Target, a TIR domain-containing protein from Pseudomonas: MRNPARQPYLPGMATKEFIEQISAVFIFTVNYSPVLEVRMRNGDVFEEAGSWDHVSTVHKDLLRCSSLVLILPRTRLAVNPADIESLTLELAGGLPVLVVAMAADARYRVRADYEPEGAKGVYHSMGALLEALQ

Starting binder, a nanobody (VHH) numbered sequentially along its chain: DVQLVESGGGLVQAGGSLRLSCAASGFTISSASMYWGRQAPGKGREWVSDILGVTGRTYYASSVKGRFTISRDNAKNTLYLQMNNLKPEDTALYYCVKKGKLFSPDGVDVWGQGTQVTVSS

Structure prediction before any mutation:
């Protein structure tokens, strides 16, 4: 059941149990304001708006205190390797696409045509995830 | 002072419809993520549907998807659950819940008292 049972407070909170249950975190914008999204392994979702400074700081602290691996720098998407069901490397128009399938049906694509470093970025993300899975 | 007051429950025949309301006070409903939960007799609490405060995105438990619709009226500061094609297994006490913020000292969910929904065969 999606029922938030933790009593978290960041940056002063760092309950190991909560952090280990994060499936993914990322930042997006609504009406030019940043929003941090935290997806839990049980399917729960938290969305909190704030200043860029606040949202970036919380995101950085979550990565520092966790095993989350950054795979999409533009949206600051980081995923929990323990929640990964599969990694698949596909080709789209001759360019690599890393497909990261998570346990709760979420799928993320690291695409060479969207990455600042192109194919190099895709292989970097794949390597980071493979290293974290060992 | 945050308060949530549910209403709209009652007795309805299978296949029928009900619309639950949750009147919120002490906060602006569009500023927080909210959800409906339910508890059937002798069972644990079950998440039914939520609506995220910032985006307004909605999610549903598989058992209710396609039959229930969560919505809100920001002008009335009210959350709704439209329940269609009701089944006896939907019988439960339905709760409106304000999700606590994750990155604030005030990170505790606030629960309403609940409204009873009873679906007869």
């Amino acid at each position: 059941m999606r029922n938030p049972a933790r009593q978290p407070y960041l940056p002063g909170m760092a309950t190991k149990e909560f952090i280990e249950q994060i499936s993914a975190v990322f930042i997006f914008t609504v009406n030019y304001s940043p929003v941090l999204e935290v997806r839990m392994r049980n399917g729960d979702v938290f969305e909190e708006a704030g200043s860029w400074d606040h949202v970036s700081t919380v995101h950085k602290d979550l990565l520092r205190c966790s095993s989350l691996v950054l795979i999409l720098p533009r949206t600051r998407l980081a995923v929990n390797p323990a929640d990964i069901e599969s990694l698949t490397l596909e080709l789209a128009g001759g360019l690599p696409v890393l497909v990261v399938a998570m346990a709760a049906d979420a799928r993320y694509r690291v695409r060479a045509d969207y990455e600042p470093e192109g194919a190099k970025g895709v292989y970097h993300s794949m390597g980071a995830l493979l290293e974290a899975l060992q | 002072d945050v308060q949530l007051v549910e209403s709209g429950g009652g007795l309805v025949q299978a296949g029928g419809s009900l619309r639950l309301s949750c009147a919120a006070s002490g906060f602006t409903i569009s500023s927080a993520s909210m959800y409906w939960g339910r508890q059937a007799p002798g069972k644990g609490r079950e998440w039914v549907s939520d609506i995220l405060g910032v985006t307004g995105r909605t999610y549903y438990a598989s058992s209710v998807k396609g039959r229930f619709t969560i919505s809100r009226d920001n002008a009335k500061n009210t959350l709704y659950l439209q329940m269609n094609n009701l089944k006896p297994e939907d019988t439960a006490l339905y709760y409106c819940v304000k999700k606590g913020k994750l990155f604030s000292p005030d990170g505790v969910d606030v629960w309403g008292q609940g409204t009873q929904v009873t679906v007869s065969s």

All structures and binding effects described here are computed predictions, not laboratory measurements.

## Round 1

Is Val54→Leu/Gly100→Pro/Pro105→Asn in the binder deleterious to binding of the target?

Prediction: Yes, deleterious. In the starting binder, Val54 in CDR2 rests against target Val30, Val35 and Glu47. In CDR3, Pro105 meets target Tyr9, while Gly100 has no consistent partner. The variant cannot be placed reliably on the target, and no single change can be blamed. The starting design stays.

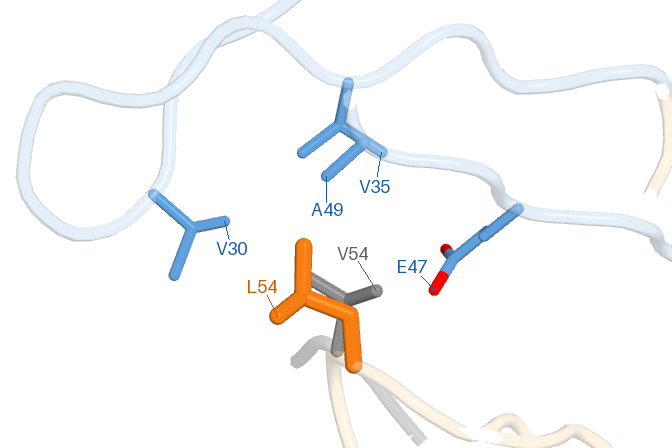
Val54→Leu near target Val30, Val35, Glu47 and Ala49, with the old side chain gray, the new one orange and target residues blue. These views use one predicted model apiece and draw its polar contacts as dashes; the text goes by what most predictions agree on, which may be fewer bonds.

## Round 2

Does Lys101→Ile improve complementarity at the interface?

Prediction: No, binding worsens. Lys101 in CDR3 lies against Glu48 on a target strand, and with isoleucine no dependable binding mode emerges. A branched hydrocarbon may suit that acidic neighbor less well than a flexible, positive side chain. Lysine stays.

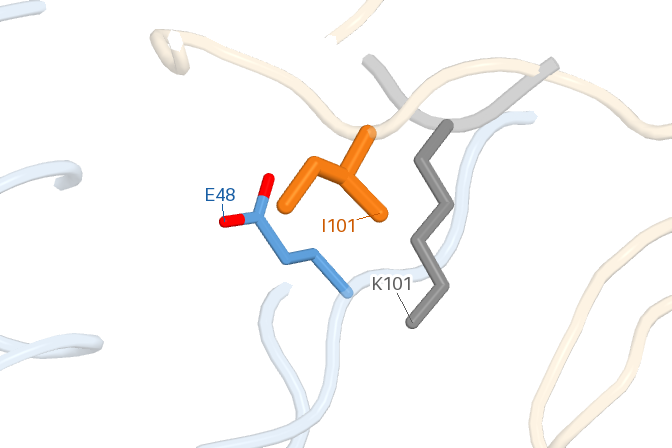
Lys101→Ile beside target Glu48.

## Round 3

Say we engineer Pro105→Leu into the binder. Gain, loss, or no real change in binding?

Prediction: Loss. The proline that leans on target Tyr9 is gone, and the binder's placement becomes uncertain. Proline restricts the backbone, so it may help shape CDR3 as well as touch the tyrosine. It is retained.

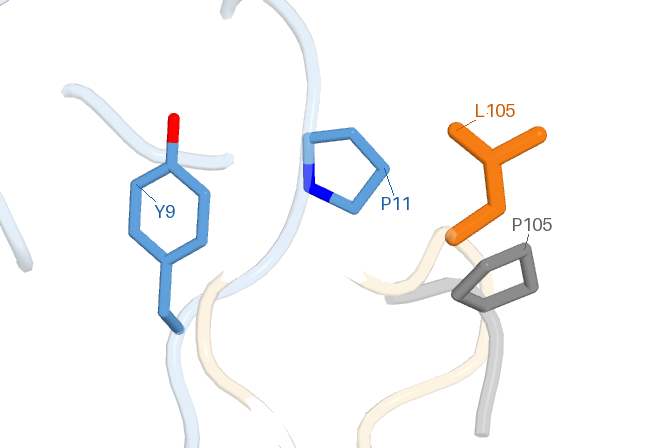
Pro105→Leu near target Tyr9 and Pro11.

## Round 4

Is Asp50→Lys deleterious to binding?

Prediction: No, it is about neutral. Asp50 in CDR2 forms a salt bridge with target Arg2 but sits near the like charge of target Asp44. Lysine pairs with Asp44 instead. The binder shifts, however, and its Lys99 loses its own bridge to Asp44, so the exchanges may cancel out. The change is not kept.

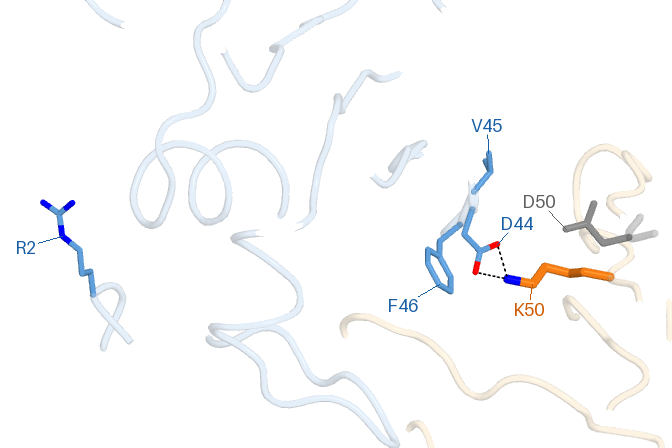
Asp50→Lys with target Arg2, Asp44, Val45 and Phe46.

## Round 5

Does Thr55→Lys improve the fit to the target?

Prediction: No, binding worsens. Thr55 in CDR2 nestles against target Phe28 and Glu47 and hydrogen-bonds to the latter. The lysine variant yields no trustworthy complex. Although its charge complements the glutamate, a short hydroxyl-bearing side chain probably fits this spot better. Threonine stays.

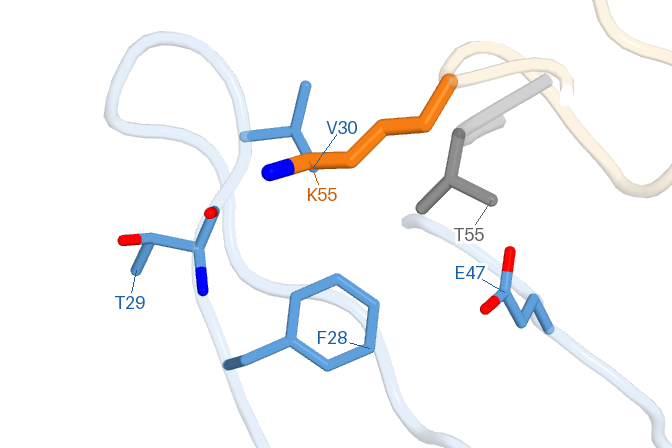
Thr55→Lys, overlaid on the earlier design's pose, near target Phe28, Val30 and Glu47.

## Round 6

Say we introduce Val108→Ile. Gain, loss, or no real change?

Prediction: No real change. Val108 in CDR3 only grazes target Gln7, and isoleucine likewise grazes target Pro11. The binder shifts and loses contacts with target Arg2, suggesting that neither those contacts nor this peripheral position matter much. The starting design remains the best so far.

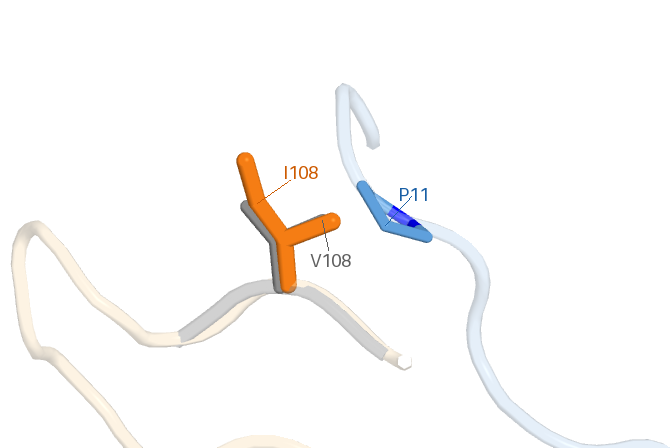
Val108→Ile near target Pro11, with the old binder overlaid on the new pose.

## Round 7

Is Val54→Thr deleterious to binding of the target?

Prediction: No; it is highly advantageous. Threonine resembles valine in shape but swaps a methyl for a hydroxyl. It keeps the contact with target Val35 and gives up Val30 and Glu47. Elsewhere, the binder's framework Trp47 leaves target Arg2, settles against Asn42 and Gly43, and hydrogen-bonds to Asp44. That new footing may underlie the gain, which the local contacts do not explain. This becomes the best design so far.

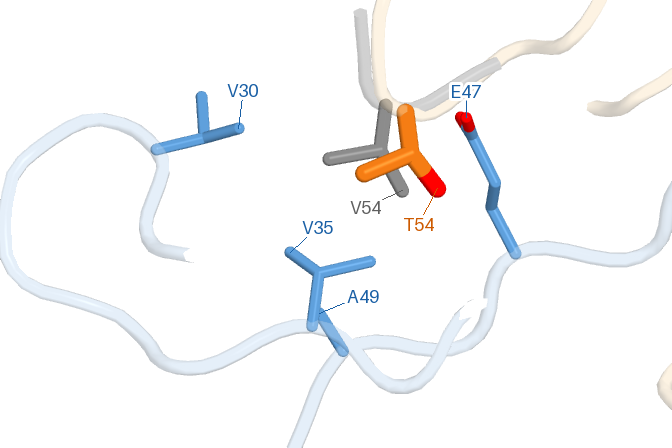
Val54→Thr among target Val30, Val35, Glu47 and Ala49.

## Round 8

Does Leu102→Phe improve complementarity with the target?

Prediction: No, binding worsens sharply. Leu102 in CDR3 sits against hydrophobic target Phe18, Val38 and Phe46, while its backbone hydrogen-bonds to target Tyr9 and Glu48. With phenylalanine, no reliable arrangement is found. The ring suits such neighbors chemically, but this particular design may be unable to accommodate it. The change is dropped.

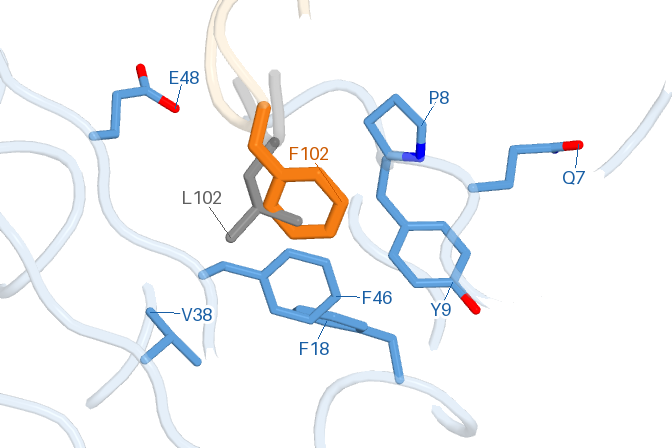
Leu102→Phe with target Tyr9, Phe18, Val38, Phe46 and Glu48.

## Round 9

Say we engineer Leu52→His/Lys101→Tyr/Leu102→Lys into the binder. Gain, loss, or no real change?

Prediction: A large loss. Beforehand, Leu52 in CDR2 covers target Val45 and Glu47, Lys101 brushes target Pro8 and Glu48, and Leu102 occupies the hydrophobic patch. Afterward, the binder has no convincing position. A charge in that patch is plausibly costly, though the three effects cannot be separated. None is kept.

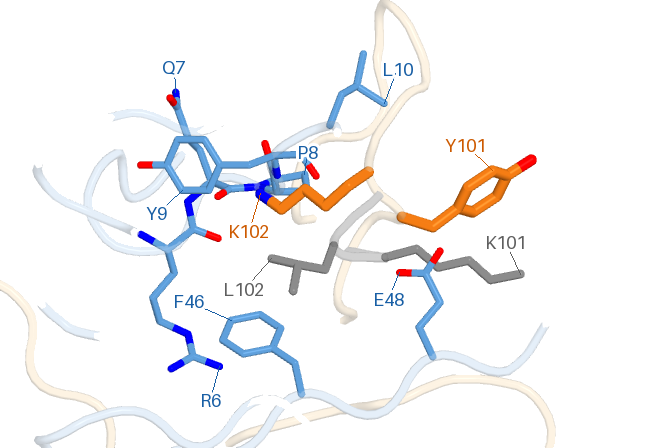
Lys101→Tyr/Leu102→Lys, overlaid on the earlier design's pose, near target Pro8, Tyr9, Phe46 and Glu48.

## Round 10

Is Arg57→Trp deleterious to binding?

Prediction: Yes, deleterious. Arg57 in CDR2 forms salt bridges with target Glu37 and Glu47. Tryptophan trades them for contact with target Phe28, and binder Thr54 gains hydrogen bonds to Glu47. These apparently fail to make up for the lost charge pairing on the acidic strands. Arginine stays.

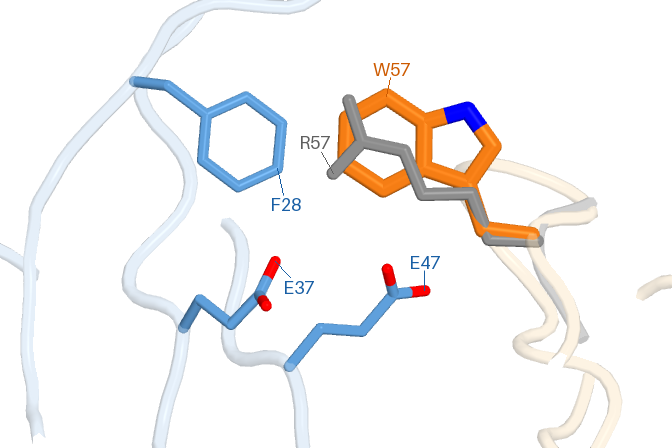
Arg57→Trp beside target Phe28, Glu37 and Glu47.

## Round 11

Does Leu52→Met/Thr54→Val/Val108→Ile improve complementarity at the interface?

Prediction: No, binding becomes much worse. Met52 keeps leucine's partners, target Val45 and Glu47; Val54 touches target Val30 and Val35; and Ile108 only skims target Tyr9. The binder shifts, its Trp47 loses its hold on target Asn42, Gly43 and Asp44, and its Arg57 approaches the like charge of target Arg39. Undoing round 7 may contribute, but that change is not isolated here. All three are discarded.

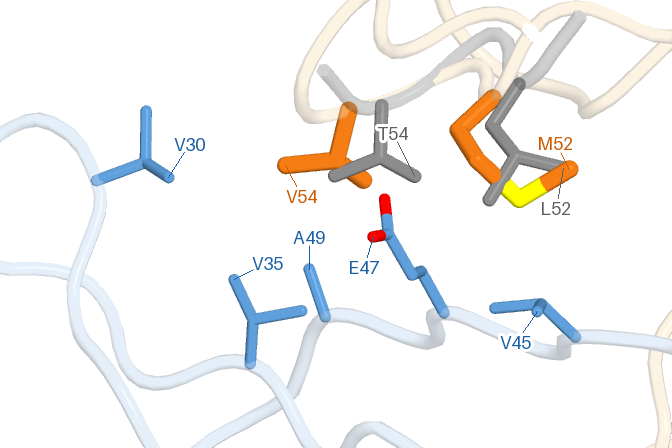
Leu52→Met/Thr54→Val with target Val30, Val35, Val45 and Glu47.

## Round 12

Say we introduce Tyr35→Lys. Gain, loss, or no real change in binding?

Prediction: Gain. Tyr35 in CDR1 lies against target Arg6, whereas lysine forms a salt bridge with target Asp44, a likely source of the benefit. As the binder shifts, its Asp50 hydrogen-bonds to the backbone of target Val45, its Tyr59 to target Glu37, and its Asp109 meets target Met13. Binder Arg57 loses its bridge to Glu47, and binder Leu102 its backbone bond to Tyr9. Lys35 joins Thr54 in the best design so far.

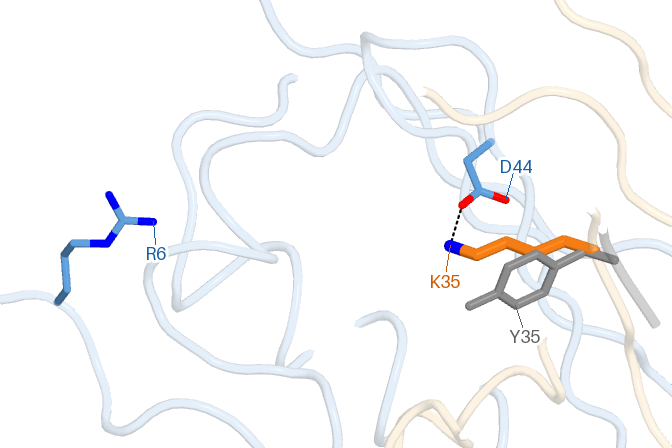
Tyr35→Lys with target Arg6 and Asp44.

## Round 13

Is Tyr59→Trp deleterious to binding of the target?

Prediction: No, it is roughly neutral. Either ring at this CDR2 position rests on target Val45. Tryptophan loses the hydrogen bond to target Glu37, while binder Arg57 regains its bridge to target Glu47 but nears target Arg39. The gains and losses seem to balance, and tyrosine stays.

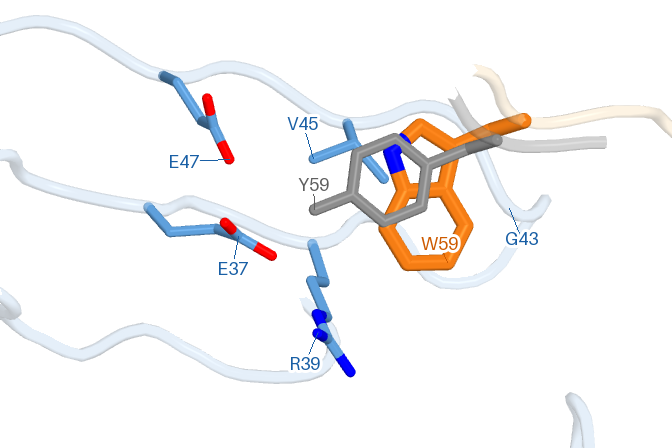
Tyr59→Trp near target Glu37, Arg39, Val45 and Glu47.

## Round 14

Does Ser31→Thr/Thr54→Val/Leu102→Phe improve the fit to the target?

Prediction: Yes, binding improves. In the best design so far, Leu102 engages only target Phe18. Phenylalanine reaches across target Leu10, Pro11, Phe18, Leu36, Val38, Phe46 and Val58, and its backbone hydrogen-bonds to Glu48. Val54 sits against target Val30 and Val35, where threonine made only glancing contact, and position 31 in CDR1 has no lasting partner either way. Binder Arg57 and Tyr59 lose their links to target Glu37.

Fuller hydrophobic packing is a plausible explanation, but no change earns the credit alone. Phe102 fared badly in round 8, so its value seems to depend on context, perhaps Lys35 or the accompanying changes. All three are carried forward.

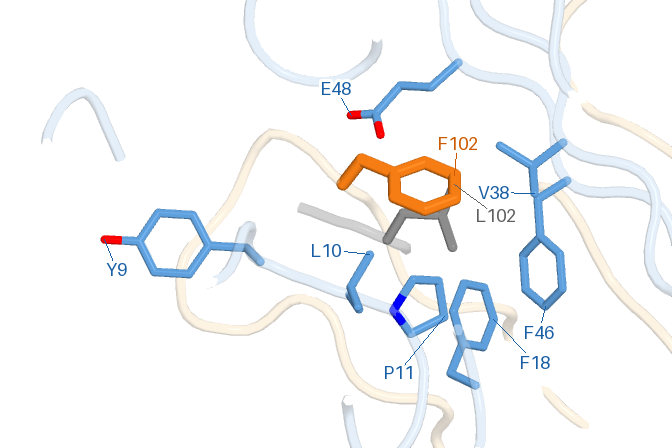
Leu102→Phe among target Leu10, Pro11, Phe18, Val38, Phe46 and Glu48.

## Round 15

Say we engineer Asp50→Tyr/Gly100→Leu/Ser104→Phe into the binder. Gain, loss, or no real change?

Prediction: A large loss. Asp50 hydrogen-bonds to the backbone of target Val45, while in CDR3 Gly100 lightly touches target Pro11 and Phe46, and Ser104 target Tyr9. With all three enlarged, no credible complex emerges. Crowding or an altered loop shape could be responsible. The changes are rejected.

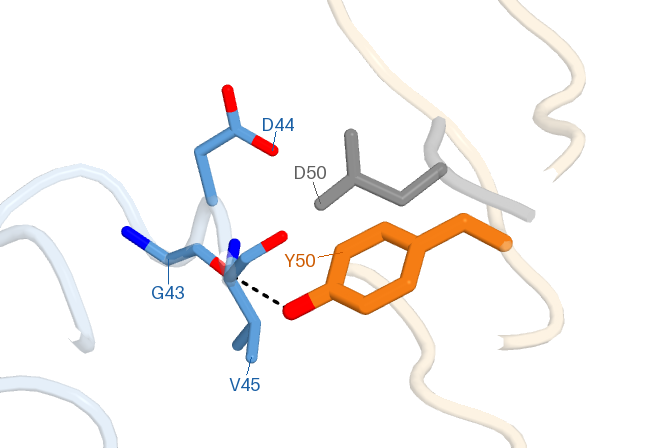
Asp50→Tyr beside target Gly43, Asp44 and Val45.

## Round 16

Is Lys35→Arg deleterious to binding?

Prediction: Yes, severely. Lys35 pairs with target Asp44, and although arginine keeps the charge, the variant cannot be positioned with confidence. Its longer side chain and broad guanidinium group may not fit where lysine's compact amino group does. Lysine stays.

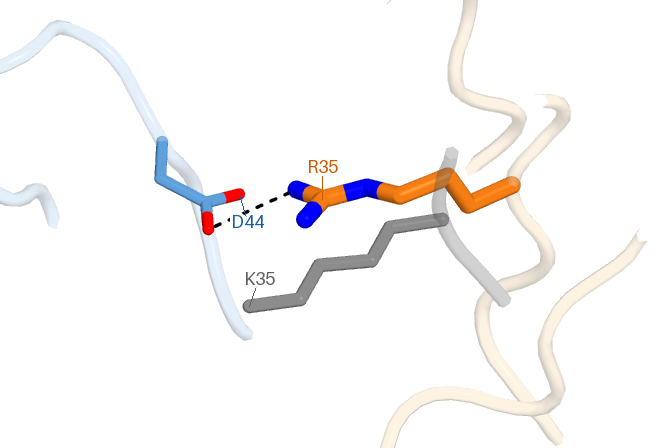
Lys35→Arg beside target Asp44.

## Round 17

Does Leu52→Lys improve complementarity with the target?

Prediction: No, binding worsens greatly. Leu52 lies across target Val45 and Glu47. Lysine could in principle pair with the glutamate, yet the binding mode becomes uncertain, suggesting that nonpolar packing matters more here than charge. Leucine is retained.

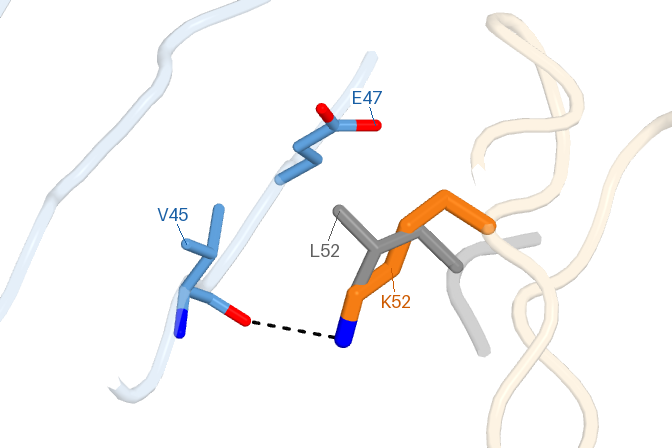
Leu52→Lys near target Val45 and Glu47.

## What does this target want from a binder?

The best design overall: DVQLVESGGGLVQAGGSLRLSCAASGFTISTASMKWGRQAPGKGREWVSDILGVTGRTYYASSVKGRFTISRDNAKNTLYLQMNNLKPEDTALYYCVKKGKFFSPDGVDVWGQGTQVTVSS

It differs from the start by Ser31→Thr/Tyr35→Lys/Leu102→Phe and is predicted to bind far better, with moderate confidence in the modelled interface.

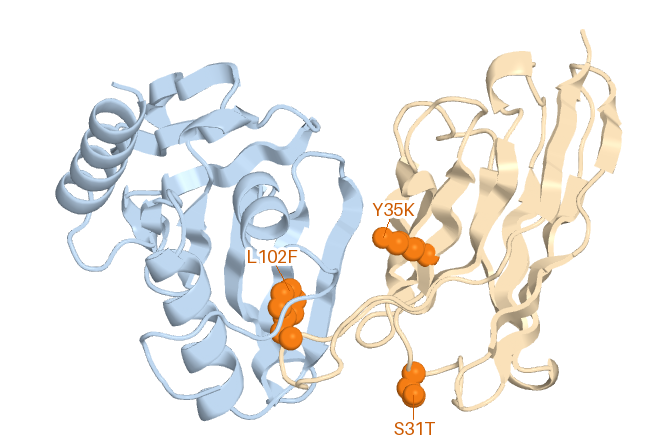
The whole final complex, with the target pale blue, the binder pale orange and side chains that differ from the start as orange spheres.

The predictions favor a binder that combines polar contacts along the target's Asp44 to Glu48 strand with hydrophobic packing nearby. Target Asp44 takes salt bridges from binder Lys35 and Lys99 and a hydrogen bond from Trp47. In CDR2, nonpolar Leu52 and an aromatic residue at 59 cover target Val45, while Thr55 offers a hydrogen bond to Glu47. In CDR3, Lys101 lies against target Glu48, Phe102 fills the patch around target Phe18, Val38 and Phe46, and Phe103 touches target Val58.

Position 54 does best with a small branched residue and position 102 with a hydrophobic one, but the choice of threonine or valine, and of leucine or phenylalanine, appears to depend on the rest of the binder.

The predictions argue against lysine at 52 or 55, arginine at 35, tryptophan at 57, isoleucine at 101, replacing Pro105, and enlarging 50, 100 and 104 together. Even beside the target's acidic residues, they favor a positive charge only where the side chain's shape also seems to fit.